# Editing a minibinder against small archaeal modifier protein 3

The binder covered the exposed β-sheet face of small archaeal modifier protein 3, a ubiquitin-like protein. Phenylalanine and leucine side chains form a hydrophobic patch there, bordered by arginines, lysines and a polar loop carrying a histidine.

Target sequence: MIVVRFFASFRDIVGRKEMDVEYRYGMTVGELLHDLCSASEPLNKACFEDGKLRDYVKLLVNGHNIEFLDGLETVLKDGDVVAVFPPVAGG

Starting binder, 92 residues: MRREIRRLLREAERRARRLERYMSEGERDDVRMTFSVAGMVREANAMPFIIRFLNGVYGRAASRLRGEDRREFLRIRDEIIRLLRRIVRLLQ

The predicted pose of the binder on its target:
């Protein structure tokens, strides 16, 4: 299983702070995010613009920003924790 | 080194619990989940965003306080941030 954690306004959009997603071998962050967004149009609008991840959305895998990994192509492992952060005001 | 990082995280969490009475349920959840994420960090480059996010949550909560409550809140927030910055130095 992959554990997904939703922070701030994303928690409100999804209606929960955490959910488990079935791990599939070779699954990427991008595939995970697309699956989540297919189940929630408000989340999709908050995360993507024209099929691209919005610059202000942050994704961490086990505490590490995907910008320092392979971005949306970052490959997940079974048991990984993915944290999804909306834009940080003032930040 | 991981023992010292865990000690610093526990110290920061103790202080964070003192702030919870001034915070909404969602803000408390954000802080608690942020400390959980910080416990997974193995490299320094992840911490600056975590610190900025936490500071944003605390800033929003502090904006609703006045006088001595606000000053005490911000003092404790500063202690938390200082502890997290020590963790950054240890990871470098």
């Amino acid at each position: 299983m992959i554990v997904v954690r939703f922070f701030a306004s994303f928690r409100d959009i999804v209606g929960r702070k955490e959910m488990d997603v079935e791990y599939r071998y070779g699954m990427t962050v991008g595939e995970l995010l697309h699956d989540l967004c297919s189940a929630s149009e408000p989340l999709n609008k908050a995360c993507f613009e024209d099929g691209k991840l919005r610059d202000y959305v942050k994704l961490l895998v086990n505490g590490h920003n995907i910008e320092f990994l392979d971005g949306l192509e970052t490959v997940l492992k079974d048991g990984d924790v993915v944290a999804v952060f909306p834009p940080v005001a003032g930040g | 080194m991981r023992r010292e990082i865990r000690r610093l995280l526990r110290e920061a969490e103790r202080r964070a619990r003192r702030l919870e009475r001034y915070m909404s349920e969602g803000e408390r959840d954000d802080v608690r989940m942020t400390f959980s994420v910080a416990g997974m960090v193995r490299e320094a480059n992840a911490m600056p965003f975590i610190i900025r996010f936490l500071n944003g949550v605390y800033g929003r909560a502090a904006s609703r306080l006045r006088g001595e409550d606000r000053r005490e809140f911000l003092r404790i927030r500063d202690e938390i941030i200082r502890l997290l910055r020590r963790i950054v130095r240890l990871l470098q």

All structures and outcomes here are model predictions, and experiments might show different effects on binding.

In the starting model, binder helix 2 ran past target R5, F7, A8, R11 and K17. The following loop lay against target G63 and H64, and helix 3 crossed target K58, L60 and F85. This design was the first lead, and each variant was built from and compared with the current lead.

## 1. D30E/M33G/E43H

Binder D30 formed a salt bridge with target R11 and a hydrogen bond to the backbone of target A8. Binder M33 lay against target R5, F7 and K17, and binder E43 against target H64. The variant ranked far lower and could not be placed reliably on the target. Glycine probably cost both packing and helix stability, but the edits could not be separated.

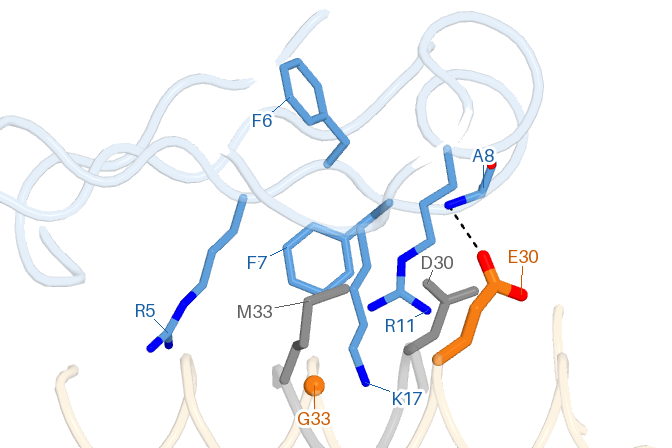
Binder D30E and M33G near target R5, F7, A8, R11 and K17, with old side chains in gray, new ones in orange and target residues in blue. Each close-up shows one of several predicted models, with close polar atoms joined by dashes; a bond that most other predictions lack is treated as absent in the text.

## 2. Y58F

Binder Y58, in helix 3, had no persistent contact with the target. Removing its hydroxyl left the ranking essentially unchanged, and the edit was not kept. Phenylalanine made no lasting contact either, suggesting that the hydroxyl mattered little to the interface.

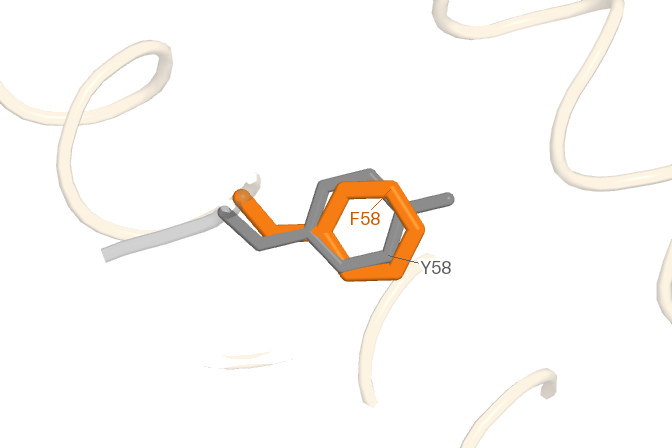
Binder Y58F, with no target residue near enough to be drawn.

## 3. F53S

Binder F53, in helix 3, rested on target F7 and F85. Serine brought a large predicted loss. No dependable binding mode emerged, probably because a small polar side chain left those aromatic rings uncovered.

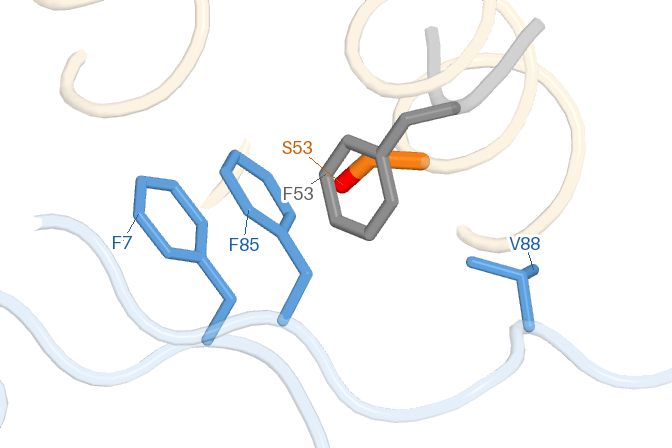
Binder F53S beside target F7, F85 and V88.

## 4. D30I/E43T/N45I

Binder D30 bonded to target A8 and R11, while binder E43 and N45 touched target H64 and F68, respectively. This combination underperformed severely in silico, and its position on the target was uncertain. Isoleucine cannot make aspartate's polar bonds, a plausible cause, although the other edits may have contributed.

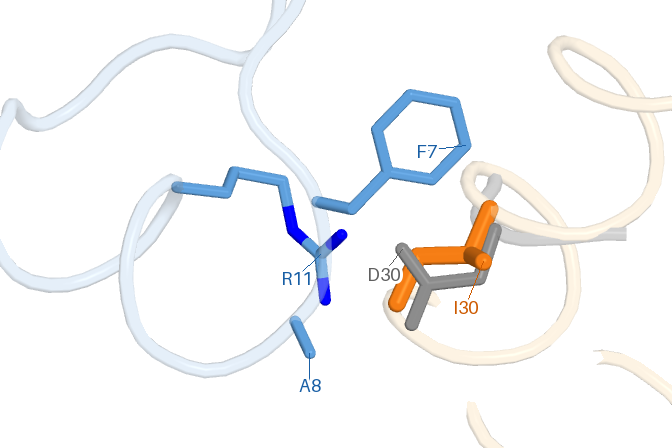
Binder D30I near target F7, A8 and R11, with the variant superimposed on the earlier design's pose.

## 5. D30S

Here only binder D30, the helix 2 partner of target A8 and R11, was changed. The variant was far inferior by the score and had no well-defined placement. Serine can form hydrogen bonds, but it presumably lacked the reach and charge to engage backbone and arginine together.

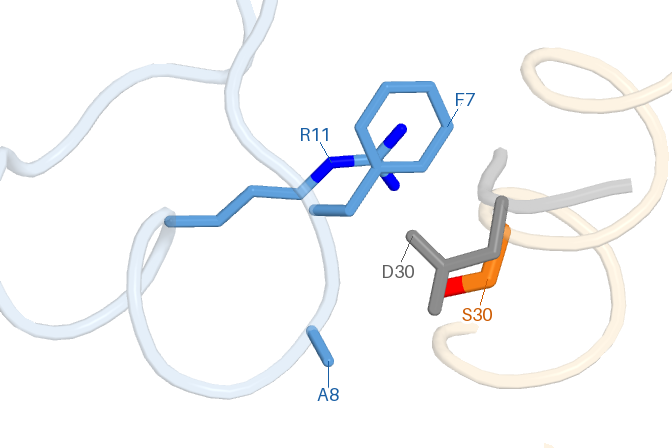
Binder D30S facing target F7, A8 and R11.

## 6. E43G

Binder E43 leaned on target H64 from the loop between helices 2 and 3. With glycine there, the design ranked lower. Position 43 no longer held a stable contact, and target H64 also lost its hydrogen bond with the backbone of binder R42 and its packing against binder A46. A more flexible loop may have settled less well around the histidine.

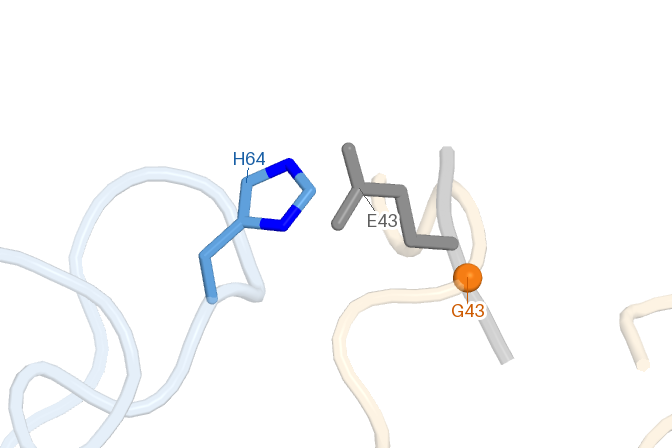
Binder E43G next to target H64.

## 7. F49W

Binder F49, in helix 3, sat among target K58, L60, F85 and V88. Enlarging the ring produced a large predicted loss. Tryptophan still reached target K58, F85 and V88 but no longer L60, suggesting that the bulkier indole could not sit as the phenyl ring had.

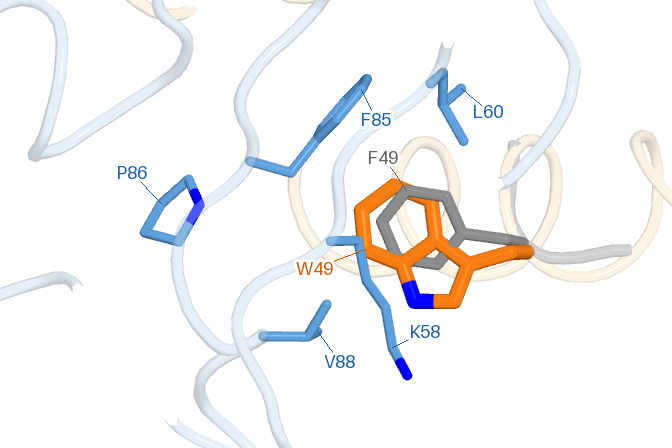
Binder F49W among target K58, L60, F85 and V88.

## 8. D30E/A46V/I50M

Binder D30 engaged target A8 and R11. In helix 3, binder A46 touched target H64, and binder I50 grazed target L60 and G63. The variant ranked far below the current lead, with no reliable docking arrangement. The longer acid at position 30 may have disturbed the polar bonding, though the helix 3 edits could not be excluded.

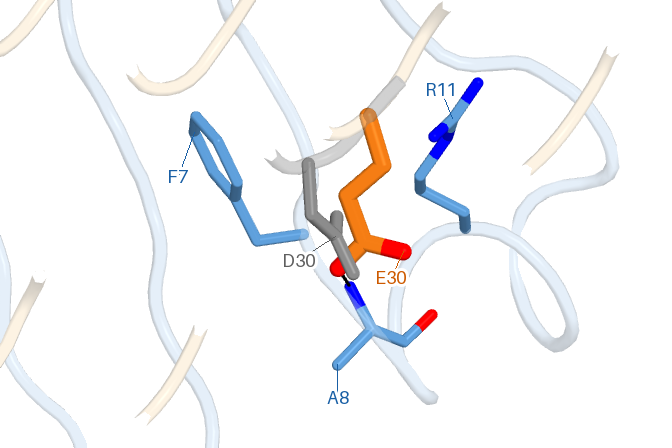
Binder D30E near target F7, A8 and R11.

## 9. D29R/A46G/I50M

Binder D29, in helix 2, formed a salt bridge with target K17. Binder A46 met target H64, and binder I50 lightly brushed target L60 and G63. A large predicted loss followed, and the complex was poorly defined. Arginine could have repelled the lysine, and glycine could have loosened helix 3, but no edit was tested alone.

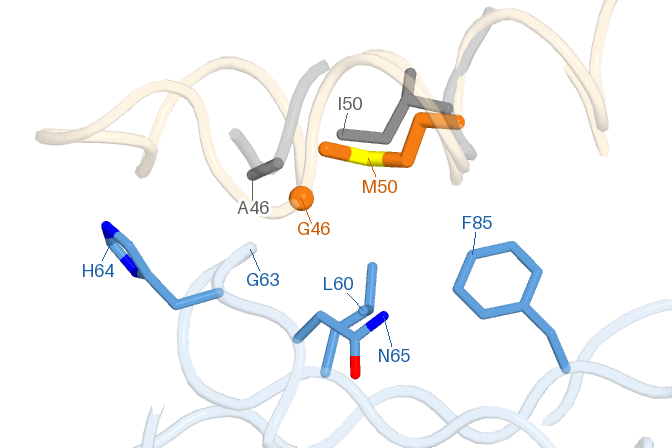
Binder A46G and I50M near target L60, G63, H64 and F85.

## 10. M33P/V37I/R52K

Binder M33 packed against target R5, F7 and K17. Binder V37, a turn along helix 2, skimmed target R5, F7, L60, G63 and A83, while binder R52 in helix 3 just reached target V88 and G91. By the score, the variant was far inferior.

Proline retained only target F7. Binder I37 packed against target F7 and A83, binder K52 against target V88, and binder D30 against target A8, but binder R42 and A46 lost hold of target H64. Proline may have distorted helix 2 enough to outweigh the added packing.

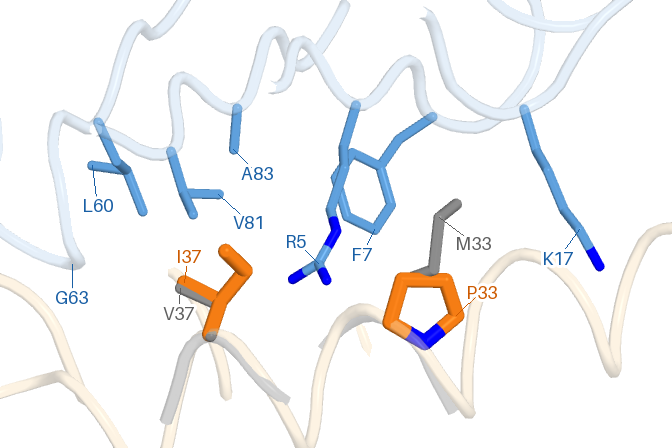
Binder V37I and M33P opposite target R5, F7, K17 and A83.

## 11. M33A

This edit shortened binder M33, which spanned target R5, F7 and K17. The variant underperformed in silico. Alanine reached only target F7, and packing also lapsed between binder D29 and target K17 and between binder F49 and target V88. Since alanine suits a helix, the missing side-chain bulk was the likelier cause.

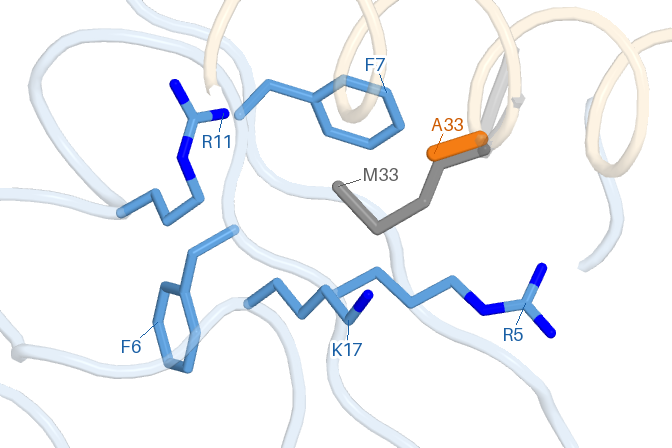
Binder M33A beside target R5, F7 and K17.

## 12. G26W/V37Q/E43Y

The backbone of binder G26, in helix 2, hydrogen-bonded to target R11. Binder V37 lay loosely over the target's sheet, and binder E43 touched target H64. The result ranked far lower, without a trustworthy bound orientation. Crowding by the new rings or a polar amide over the hydrophobic patch could each have been responsible.

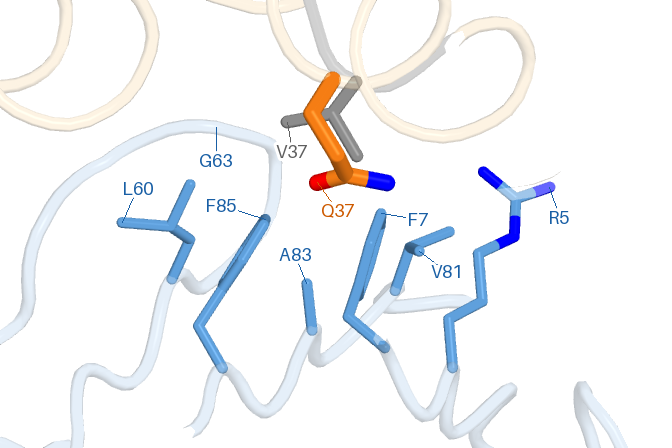
Binder V37Q near target R5, F7, L60, A83 and F85.

## 13. M33F

An aromatic ring replaced binder M33 at its contact with target R5, F7 and K17. The predicted loss was large, and the binder found no convincing position. Taken with the alanine result, this suggested that the site suited a long, flexible side chain and that hydrophobicity alone was insufficient.

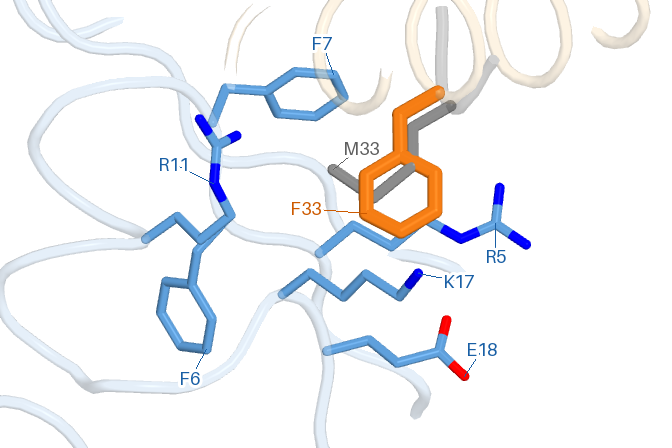
Binder M33F near target R5, F7, R11 and K17.

## 14. R52S

Binder R52 made only glancing contact with target V88 and G91. The variant ranked about level with the current lead and was not carried forward. Serine had no sustained contact, and binder F49 lost its packing against target V88, so this edge of the interface appeared to contribute little.

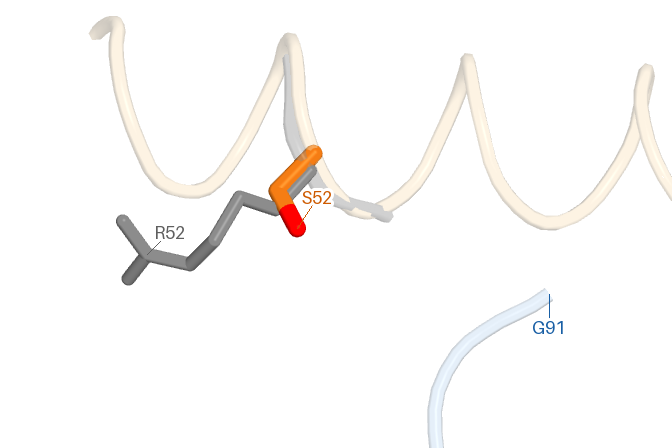
Binder R52S near target G91.

## 15. S36E/R52E/F53Y

Binder S36, in helix 2, hydrogen-bonded to target R5. Binder R52 brushed target V88 and G91, and binder F53 covered target F7 and F85. Together the edits were inferior by the score.

Binder E36 packed against target R5 and formed a salt bridge with it, while binder E52 made no lasting contact. Binder Y53 kept the aromatic partners and reached target V88, which binder F49 lost, and binder D30 gained packing against target F7. Placing a hydroxyl in the hydrophobic patch may have been costly, but the contacts alone did not explain the loss.

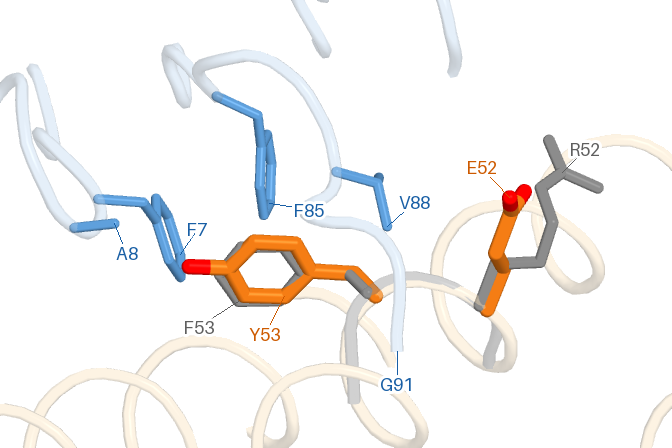
Binder F53Y and R52E near target F7, F85, V88 and G91.

## 16. S36E/A46V/P48D

Binder S36 hydrogen-bonded to target R5, binder A46 touched target H64, and binder P48, early in helix 3, had no regular target partner. This variant outperformed the starting design in silico and became the current lead, carrying all three edits forward.

Binder E36 made a salt bridge and packing contact with target R5, binder V46 packed against target L60, and binder D48 remained without a stable partner. Binder V41 lost its contact with target G63, and binder R42 its backbone hydrogen bond to target H64. Charge pairing, new hydrophobic packing and an acid near the helix's positive end could all have helped, but none was isolated.

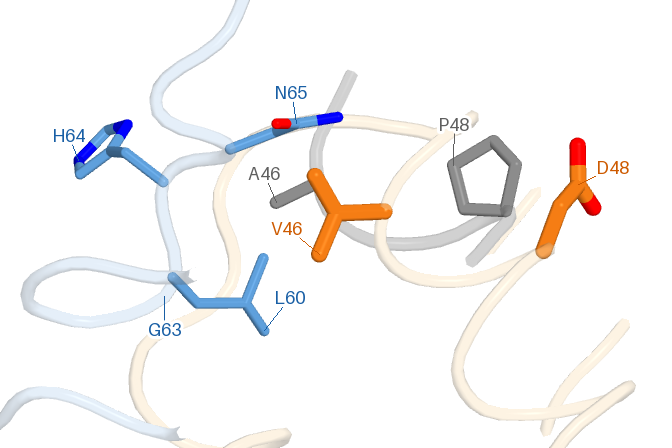
Binder A46V and P48D, with target L60, G63, H64 and N65.

## 17. I50L

In the current lead, binder I50 only grazed target F85. Leucine gave a predicted gain and was kept. It packed more fully against target F85, probably because moving the branch point outward let a side chain of the same size meet the ring. Leucine's greater preference for helices may also have helped.

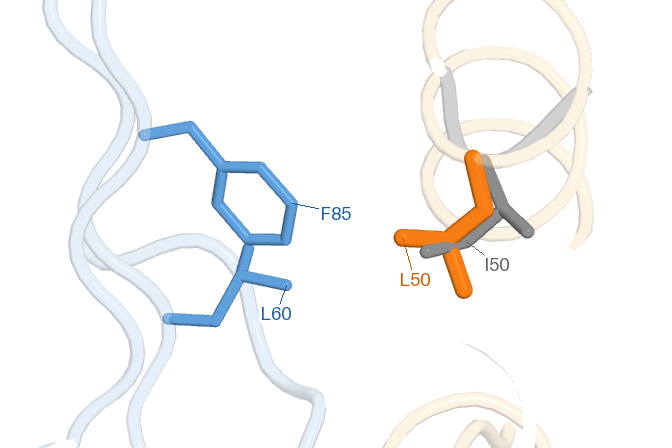
Binder I50L beside target L60 and F85.

## 18. D30E

Binder D30, still bonded to target A8 and R11, was lengthened by one methylene. The variant ranked far lower and was dropped. Glutamate kept the hydrogen bond to the target A8 backbone but lost the salt bridge to target R11. Binder D29 and E36 stopped packing against target K17 and R5, respectively, although binder N45 regained contact with target F68. With charge unchanged, the likely problem was geometry, which may also have hurt variants 1 and 8.

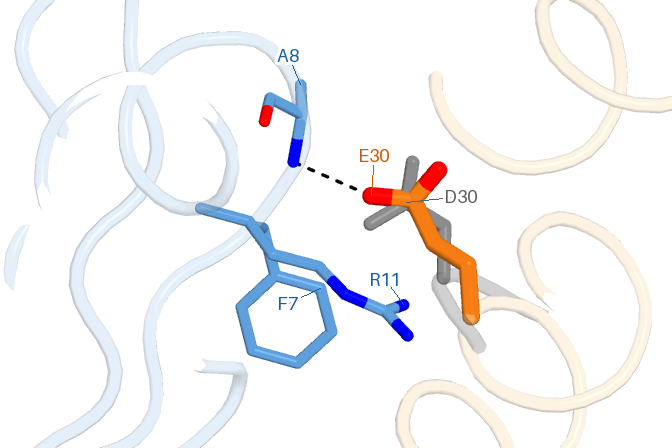
Binder D30E opposite target F7, A8 and R11.

## 19. V46D

Binder V46, near the start of helix 3, rested on target L60. Aspartate proved superior by the score, and this variant became the current lead. Binder D46 packed against target G63 and H64 and hydrogen-bonded to target H64 and the backbone of target N65. Binder V41 recovered its contact with target G63, as did binder F49 with target L60. The short carboxylate apparently suited the polar loop, while the nearby phenylalanine took over covering the leucine.

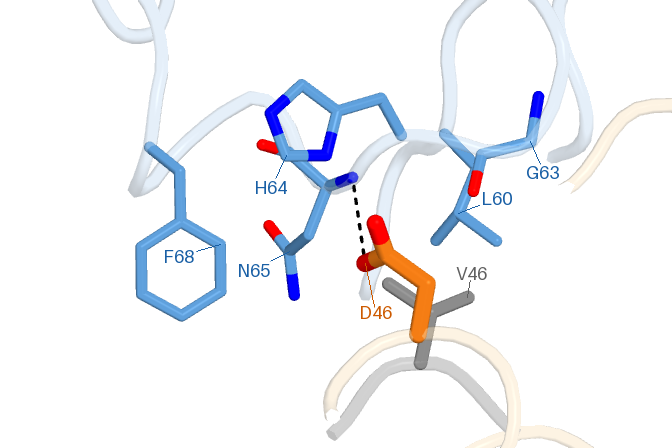
Binder V46D among target L60, G63, H64, N65 and F68.

## The final design

Variant 19 was the best overall, differing from the start by S36E/A46D/P48D/I50L. It ranked far higher than the starting design, and its interface was predicted with confidence.

Final binder: MRREIRRLLREAERRARRLERYMSEGERDDVRMTFEVAGMVREANDMDFLIRFLNGVYGRAASRLRGEDRREFLRIRDEIIRLLRRIVRLLQ

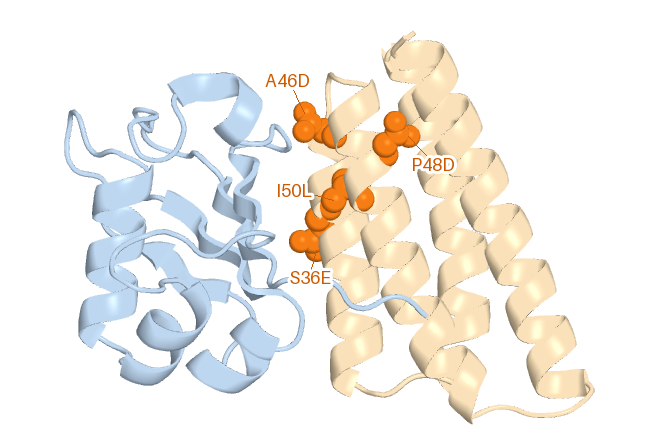
The final complex, with the target in pale blue, the binder in pale orange and side chains that differ from the start as orange spheres.

## What this target wants from a binder

The predictions favored closely fitted hydrophobic side chains over target F7, L60 and F85, supplied by binder F49, L50 and F53. Beside them, they preferred a flexible methionine at binder position 33 to either alanine or phenylalanine.

Around that center, they favored acids. Binder position 30 called for aspartate, pairing with target R11 and the A8 backbone, and even glutamate fared much worse. Aspartate was also preferred at binder position 46, facing target H64 and N65. Binder D29 and E36 paired with target K17 and R5, although their separate contributions, like that of binder D48, were not established.

The predictions argued against tryptophan at binder position 49, serine at 30 or 53, and glycine at loop position 43. Variants that put glycine or proline into the contacting helices also ranked far lower, though always alongside other edits. Binder positions 52 and 58 tolerated the single edits tried, with no predicted gain.